The target is a MIP18 family-like domain-containing protein from the Patescibacteria group.

Target sequence: MSPKKKSLEDQIRTKLKLVLDPELGVSILDLGLIYEIVTDKEGVCLITMTLTTIGCPLFAQIQKEVEDRVMEIPAINEVKIELTFDPPWTIDKMTEEAKIQLGLD

Starting nanobody, numbered sequentially: EVQLVESGGGVVQPGGSLRLSCAASGFTIRGRPLYWYRQAAGIERELIASININDITTYVDSVKGRFTISRDNSENTMYLQMNSLRAEDTGLYYCAALGVVDEQLVHYWGQGTLVTVSS

Predicted structure:
Amino acid sequence: MSPKKKSLEDQIRTKLKLVLDPELGVSILDLGLIYEIVTDKEGVCLITMTLTTIGCPLFAQIQKEVEDRVMEIPAINEVKIELTFDPPWTIDKMTEEAKIQLGLD
Amino acid sequence: EVQLVESGGGVVQPGGSLRLSCAASGFTIRGRPLYWYRQAAGIERELIASININDITTYVDSVKGRFTISRDNSENTMYLQMNSLRAEDTGLYYCAALGVVDEQLVHYWGQGTLVTVSS
């Protein structure tokens, strides 16, 4: 057990913080787009995520950046992304900081 | 009756300049992220410039240094100054503003203004 060392999921979330929505300029993590992260013993990472209703054409760009950033982690051998809209995304999934950054209450 | 109306498009020679305007009615642009997109024939609409609520701007590489997005909250209007225009800048230019409807993010779109750069 390594209580001072980041878990694999924490390492993945740190990378996801660097992935920005190209239109909003806010990380996909702070937008609340990441619903689930699962890793297996073979280093396969499944990320279940959604999109805001405004950004469908940009998913391929976001997907590539997610894959590139998460693959920087040595324990990760493959990244799979599952897109879902259930539950639907709403602005309540955003961090308070992200809401302020976008001029939302 | 939320509306964005672009104007200022036209025909210009390479190396020329144009200033596009986007007038908003039915809402205020103050405190909103604002955007310019363009669409060339046969290509998807692409984001080219943005300005956030703190007036921090971003640009795609192909326009950086040549285009400037700005806003005038007192006139409820945003602008795109386009300098050193090139043939590849030809297209329909759309302004957009970020909004919220039913707890979801939406874009309010203008109808577009045509910019043609030709010798």
């Amino acid at each position: 057990m390594s209580p001072k060392k980041k878990s694999l999921e924490d390492q993945i979330r740190t990378k996801l913080k660097l992935v920005l929505d190209p239109e909003l300029g806010v990380s996909i993590l702070d937008l609340g787009l990441i619903y689930e992260i699962v890793t297996d013993k073979e280093g396969v990472c499944l990320i279940t995520m959604t999109l805001t209703t405004i950004g469908c054409p940009l998913f391929a760009q976001i997907q590539k950046e997610v894959e590139d950033r998460v693959m920087e982690i040595p324990a990760i051998n493959e990244v799979k992304i599952e897109l879902t809209f259930d539950p639907p995304w709403t602005i309540d999934k955003m961090t308070e900081e992200a809401k302020i950054q976008l001029g939302l209450d | 009756e939320v509306q964005l109306v672009e104007s200022g498009g036209g025909v210009v020679q390479p190396g020329g300049s144009l200033r596009l305007s986007c007038a908003a009615s039915g809402f205020t642009i103050r405190g909103r992220p604002l955007y310019w997109y363009r669409q060339a024939a046969g290509i998807e609409r692409e984001l080219i410039a943005s300005i956030n609520i703190n007036d921090i701007t971003t640009y795609v590489d192909s326009v950086k240094g040549r285009f400037t997005i700005s806003r005038d909250n007192s006139e409820n209007t945003m602008y795109l100054q386009m300098n050193s225009l090139r043939a590849e800048d030809t297209g329909l230019y759309y302004c957009a503003a970020l909004g919220v409807v039913d707890e979801q993010l939406v874009h309010y779109w203008g109808q577009g203004t045509l910019v043609t750069v030709s010798s």

All structures and binding changes here are predictions from a computer model, not measurements.

## Variant 1

Binder I53 in CDR2 rests on target Q101 and G103, and L98 in CDR3 on target L24 and L102. What does I53L/L98N do?

Prediction: It ranks far lower than the parent sequence, the best design so far. No reliable pose emerges, possibly because polar asparagine suits the two target leucines poorly.

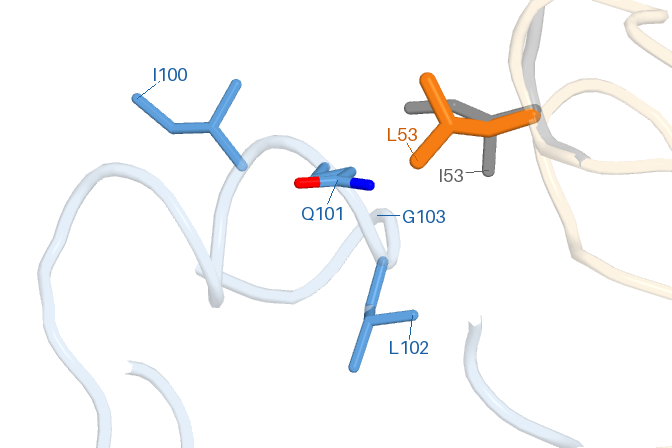
I53L overlaid on the parent pose near target Q101 and G103, with the old side chain gray, the new orange and the target blue. Here and below, any dashes link polar atoms that lie close in one sampled model; a bond that most other predictions lack is treated as absent in the text.

## Variant 2

How about I53V/Q104M, which shortens the same CDR2 side chain and replaces a CDR3 glutamine that grazes target W89?

Prediction: The pair is deleterious. M104 settles against target W89 and T90, but V53 only skims the surface, and binder P33 and L98 lose target L102. Those losses may outweigh the gain.

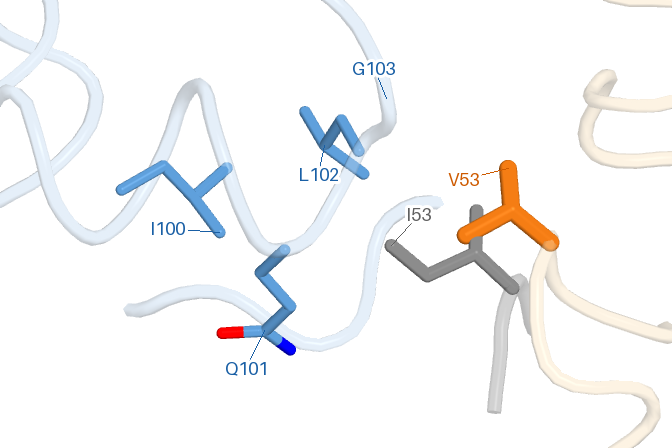
I53V beside target Q101, L102 and G103.

## Variant 3

Binder Y35 in CDR1 lies against target E23. In CDR3, E103 touches target T90, shares a backbone hydrogen bond with I91 and sits near negatively charged D92. What follows from Y35R/E103M?

Prediction: A strongly deleterious result, with no dependable pose. Losing the tyrosine ring may matter, though neither replacement is tested alone.

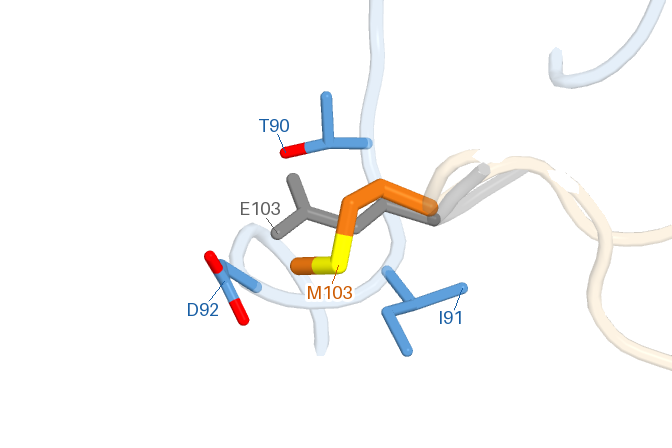
E103M beside target T90, I91 and D92.

## Variant 4

Binder G31 in CDR1 brushes target L102 and G103, while L98 meets target L24 and L102. Where does G31P/L98Y rank?

Prediction: About level with the parent sequence, which stays. P31 makes no lasting contact, and Y98 keeps target L24, suggesting room for a ring here.

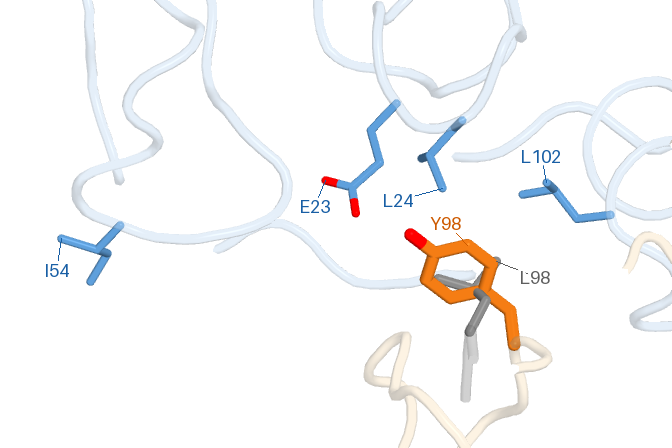
L98Y near target L24 and L102.

## Variant 5

I53S/L98M changes the binder side chains facing target Q101/G103 and L24/L102. What is the effect?

Prediction: It is neutral, and is not carried forward. S53 loses steady contact and M98 only grazes the target, but binder Y37, L47 and H107 pick up target P57, P22 and E23, respectively, which may compensate.

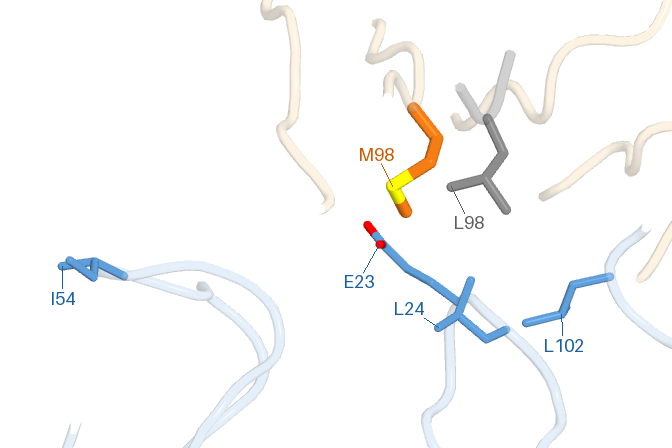
L98M near target E23 and L24.

## Variant 6

In CDR3, binder L105 nestles against target T52, W89 and I91, while its neighbor V106 has no regular partner. How does L105A/V106L fare?

Prediction: It ranks much lower and cannot be placed with confidence. Alanine is probably too small to cover this largely hydrophobic patch.

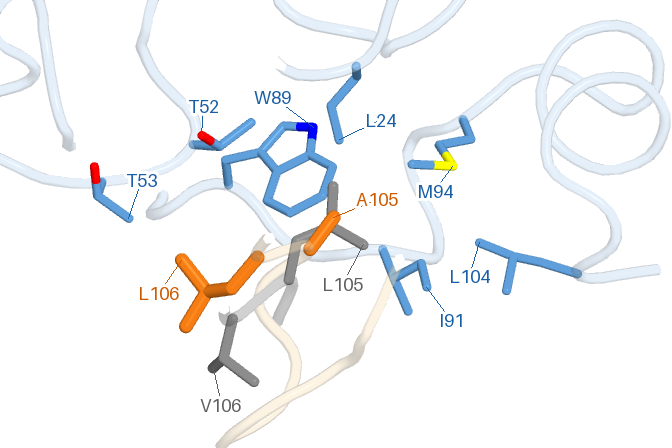
L105A/V106L with target T52, W89 and I91.

## Variant 7

Binder V100, also in CDR3, leans on target I91 and L104, sharing I91 with binder L105. What happens with V100N/L105N?

Prediction: The replacements are strongly deleterious, leaving the pose uncertain. Burying amides without hydrogen-bond partners is costly, a likely problem on this nonpolar surface.

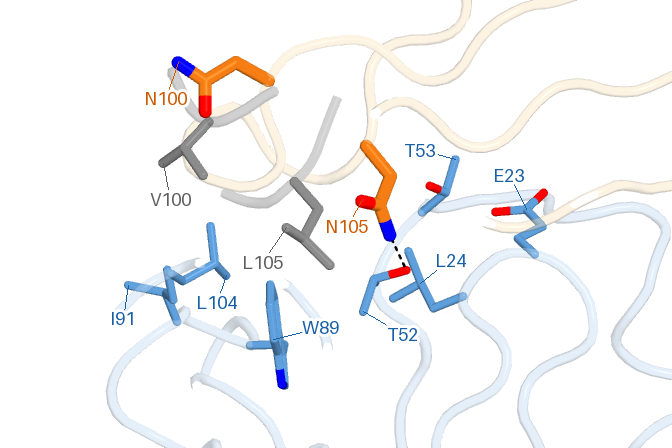
V100N/L105N with target W89, I91 and L104.

## Variant 8

What about E103H/L105H, replacing the binder's glutamate near target D92 and its leucine on target T52, W89 and I91?

Prediction: This ranks far lower, without a convincing pose. Removing the like charge is not enough, perhaps because histidine's polar ring is a poor substitute for L105.

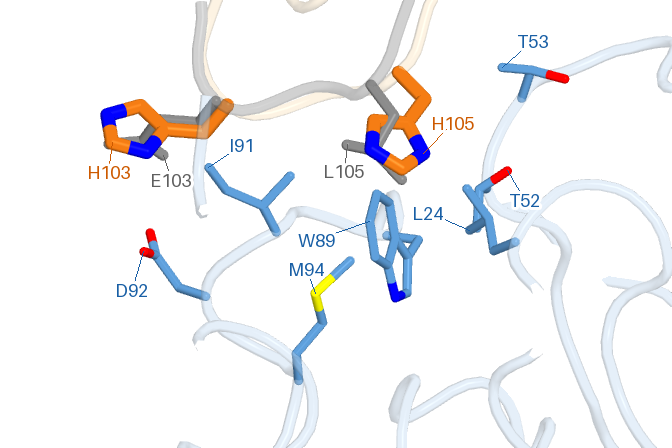
E103H/L105H with target W89, I91 and D92.

## Variant 9

Binder L98 reaches target L24 and L102, whereas binder V106 has no stable contact. How does L98V/V106K compare?

Prediction: It ranks lower. V98 only brushes the target, K106 finds no partner, and binder L105 loses target I91. The neutral variants lose that contact too, so the contacts leave the drop unexplained.

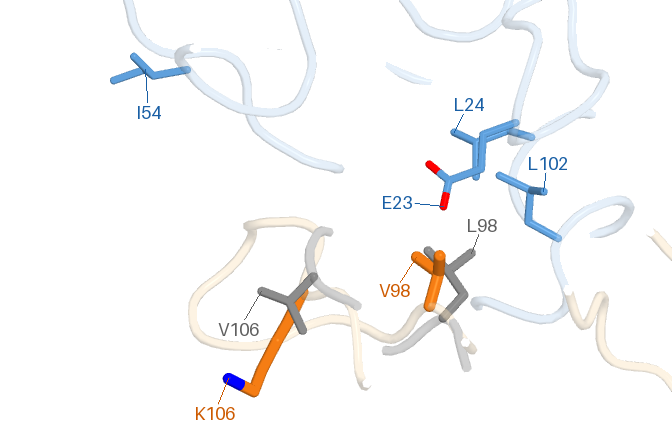
L98V/V106K with target L24 and L102.

## Variant 10

Binder P33 in CDR1 sits on target L102, and H107 in CDR3 just reaches target E23. What does P33W/H107F bring?

Prediction: The pair is beneficial and becomes the parent sequence. W33 spans target L24 and L102 and hydrogen-bonds to the Q101 backbone, while F107 presses against target E23. Fuller packing by either ring could explain the gain.

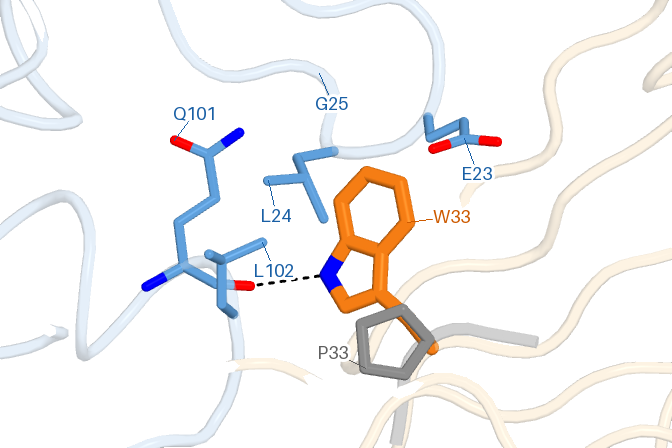
P33W among target L24, Q101 and L102.

## Variant 11

W33I/E103K replaces that tryptophan on target L24, Q101 and L102, along with the binder glutamate beside target D92. Where does it land?

Prediction: It ranks higher, and both replacements join F107 in the parent sequence. K103 keeps the backbone bond to target I91 and forms a salt bridge with D92. I33 retains only target L102, which binder L98 loses. Turning repulsion into attraction plausibly outweighs the lost packing, though the replacements are not separated.

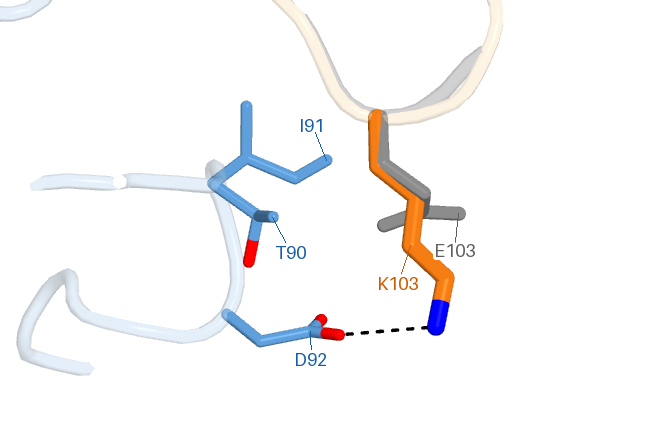
E103K beside target I91 and D92.

## Variant 12

Binder I53 now contacts target L102 and G103, and F107 covers target E23. What comes of I53Q/F107N?

Prediction: It is strongly deleterious. Q53 hydrogen-bonds to the target backbone at I100 and Q101, but N107 leaves target E23 and merely grazes I54. The new bonds may not repay the lost packing.

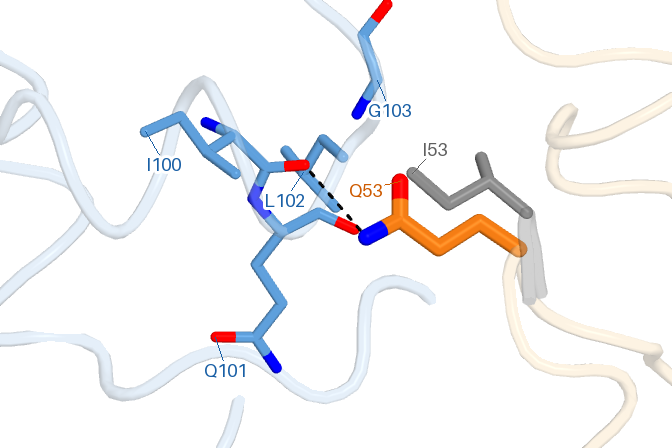
I53Q beside target I100 and Q101.

## Variant 13

With binder I33 on target L102 and binder F107 on target E23, how does I33L/F107S do?

Prediction: The variant ranks lower. L33 shifts to target L24, and S107 holds no steady contact. As in variant 12, losing the ring at 107 is a plausible cause.

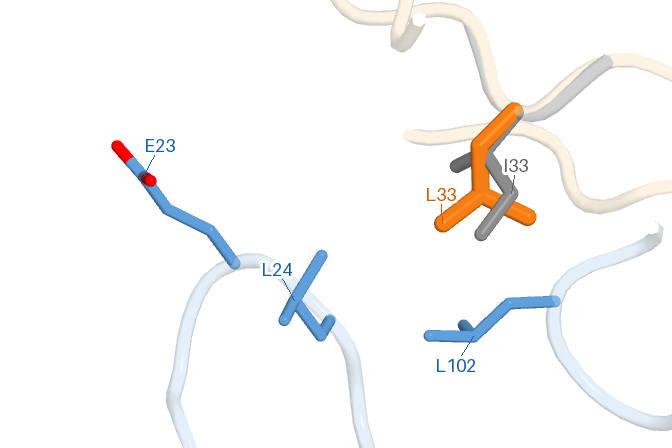
I33L near target L24 and L102.

## Variant 14

Binder V100 touches target L104, and K103 pairs with target D92. What is the result of V100Y/K103Y?

Prediction: A much lower rank. Both tyrosines contact target I91 and the backbone bond survives, but the salt bridge disappears. Its loss, or the added bulk, may be responsible.

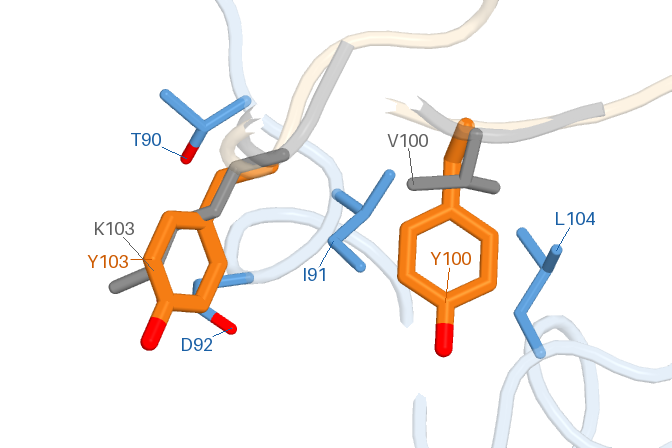
V100Y/K103Y with target I91, D92 and L104.

## Variant 15

Neither binder I56 in CDR2 nor G99 in CDR3 consistently touches the target. What does I56R/G99E do?

Prediction: It is strongly deleterious. Neither new residue makes steady contact, yet binder Y35 loses target E23, and Y37 trades its hydrogen bond to E23 for one to that residue's backbone. Replacing a flexible glycine may reshape CDR3 and shift the interface.

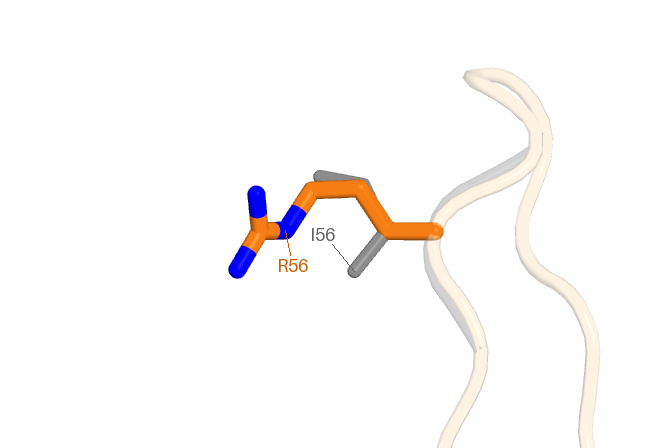
I56R, with the old binder overlaid on the new pose and no target residue near enough to draw.

## Variant 16

Binder L98 rests on target L24, and V100 on target L104. How does L98F/V100I rank?

Prediction: Far lower, with no trustworthy pose. Since tyrosine at 98 is tolerated in variant 4, a ring alone is an unlikely explanation. Enlarging both residues may crowd the loop.

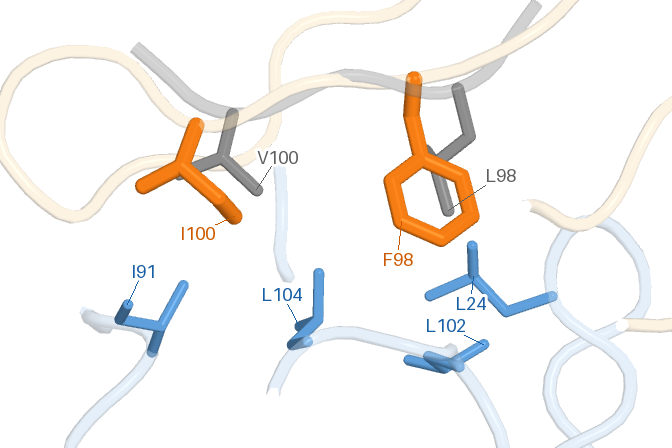
L98F/V100I with target L24, I91 and L104.

## Variant 17

What about I33R/K103R, at the binder positions touching target L102 and D92?

Prediction: The pair is deleterious. R103 preserves the salt bridge and backbone bond, while R33 leaves target L102 for L24 and the E23 backbone. A charge beside those leucines seems the likelier cost.

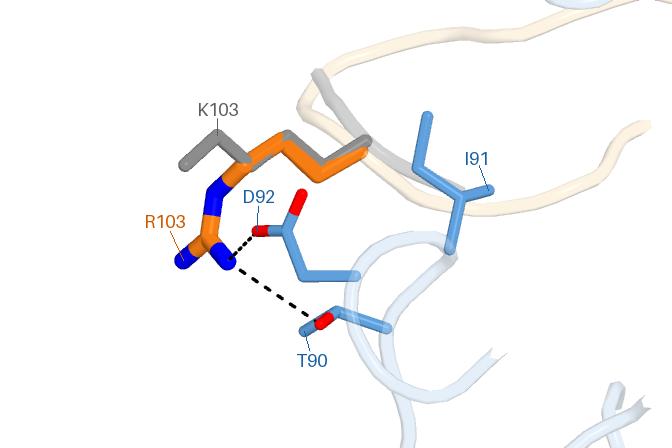
K103R beside target T90, I91 and D92.

## Variant 18

Binder Y35 lies on target E23 and bonds to its backbone, while L105 contacts target L24, T52, W89 and I91. What happens with Y35K/L105W?

Prediction: It ranks much lower, and no clear pose forms. Tryptophan may overfill the leucine's site, and lysine may fail to reproduce the tyrosine's contacts.

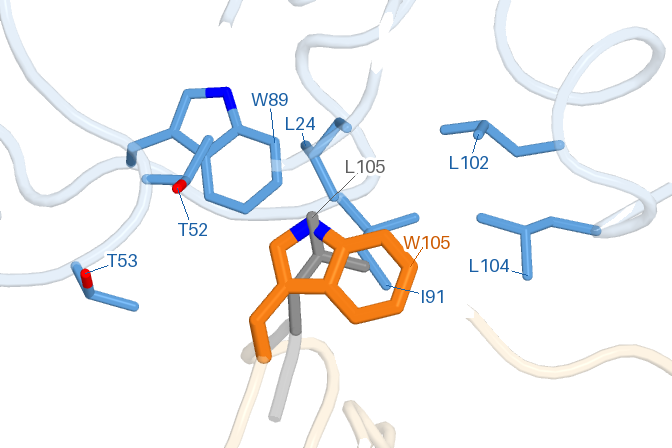
L105W among target L24, T52, W89 and I91.

## What this target wants

The best design is variant 11, carrying P33I/E103K/H107F. It ranks far higher than the start, with moderate confidence in its predicted interface.

Final sequence: EVQLVESGGGVVQPGGSLRLSCAASGFTIRGRILYWYRQAAGIERELIASININDITTYVDSVKGRFTISRDNSENTMYLQMNSLRAEDTGLYYCAALGVVDKQLVFYWGQGTLVTVSS

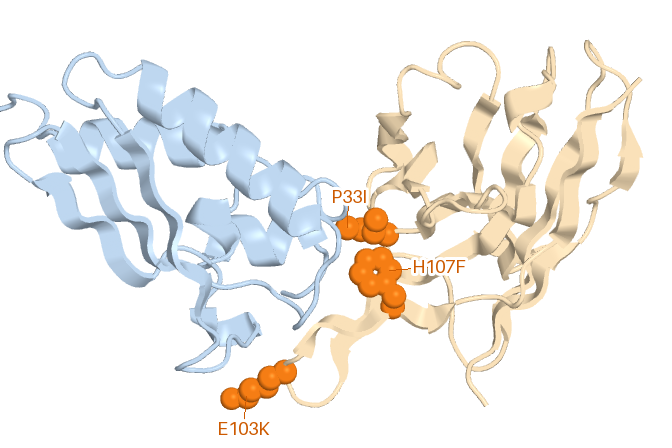
The final complex, with the target pale blue, the binder pale orange and side chains changed from the start as orange spheres.

The predictions favor medium-sized hydrophobic side chains on the target's nonpolar surface: binder L105 on target L24, T52, W89 and I91, with binder L98, V100 and I33 on target L24, L104 and L102, respectively. Binder I53 adds packing on target L102 and G103.

They also favor a positive charge at binder 103, with lysine facing target D92, and hydrogen bonds from binder 103 and Q104 to the backbone of target I91 and W89. Around target E23, the preferred set is binder Y35, Y37 and F107, all aromatic, supported by L47.

Because replacements come in pairs, the cautions are inferences. The predictions argue against small, polar or very bulky residues at binder 105, positive charges at 33 or 35, and small polar residues at 107. They also favor keeping V100, and leaving I56 and G99 alone even though neither makes steady contact.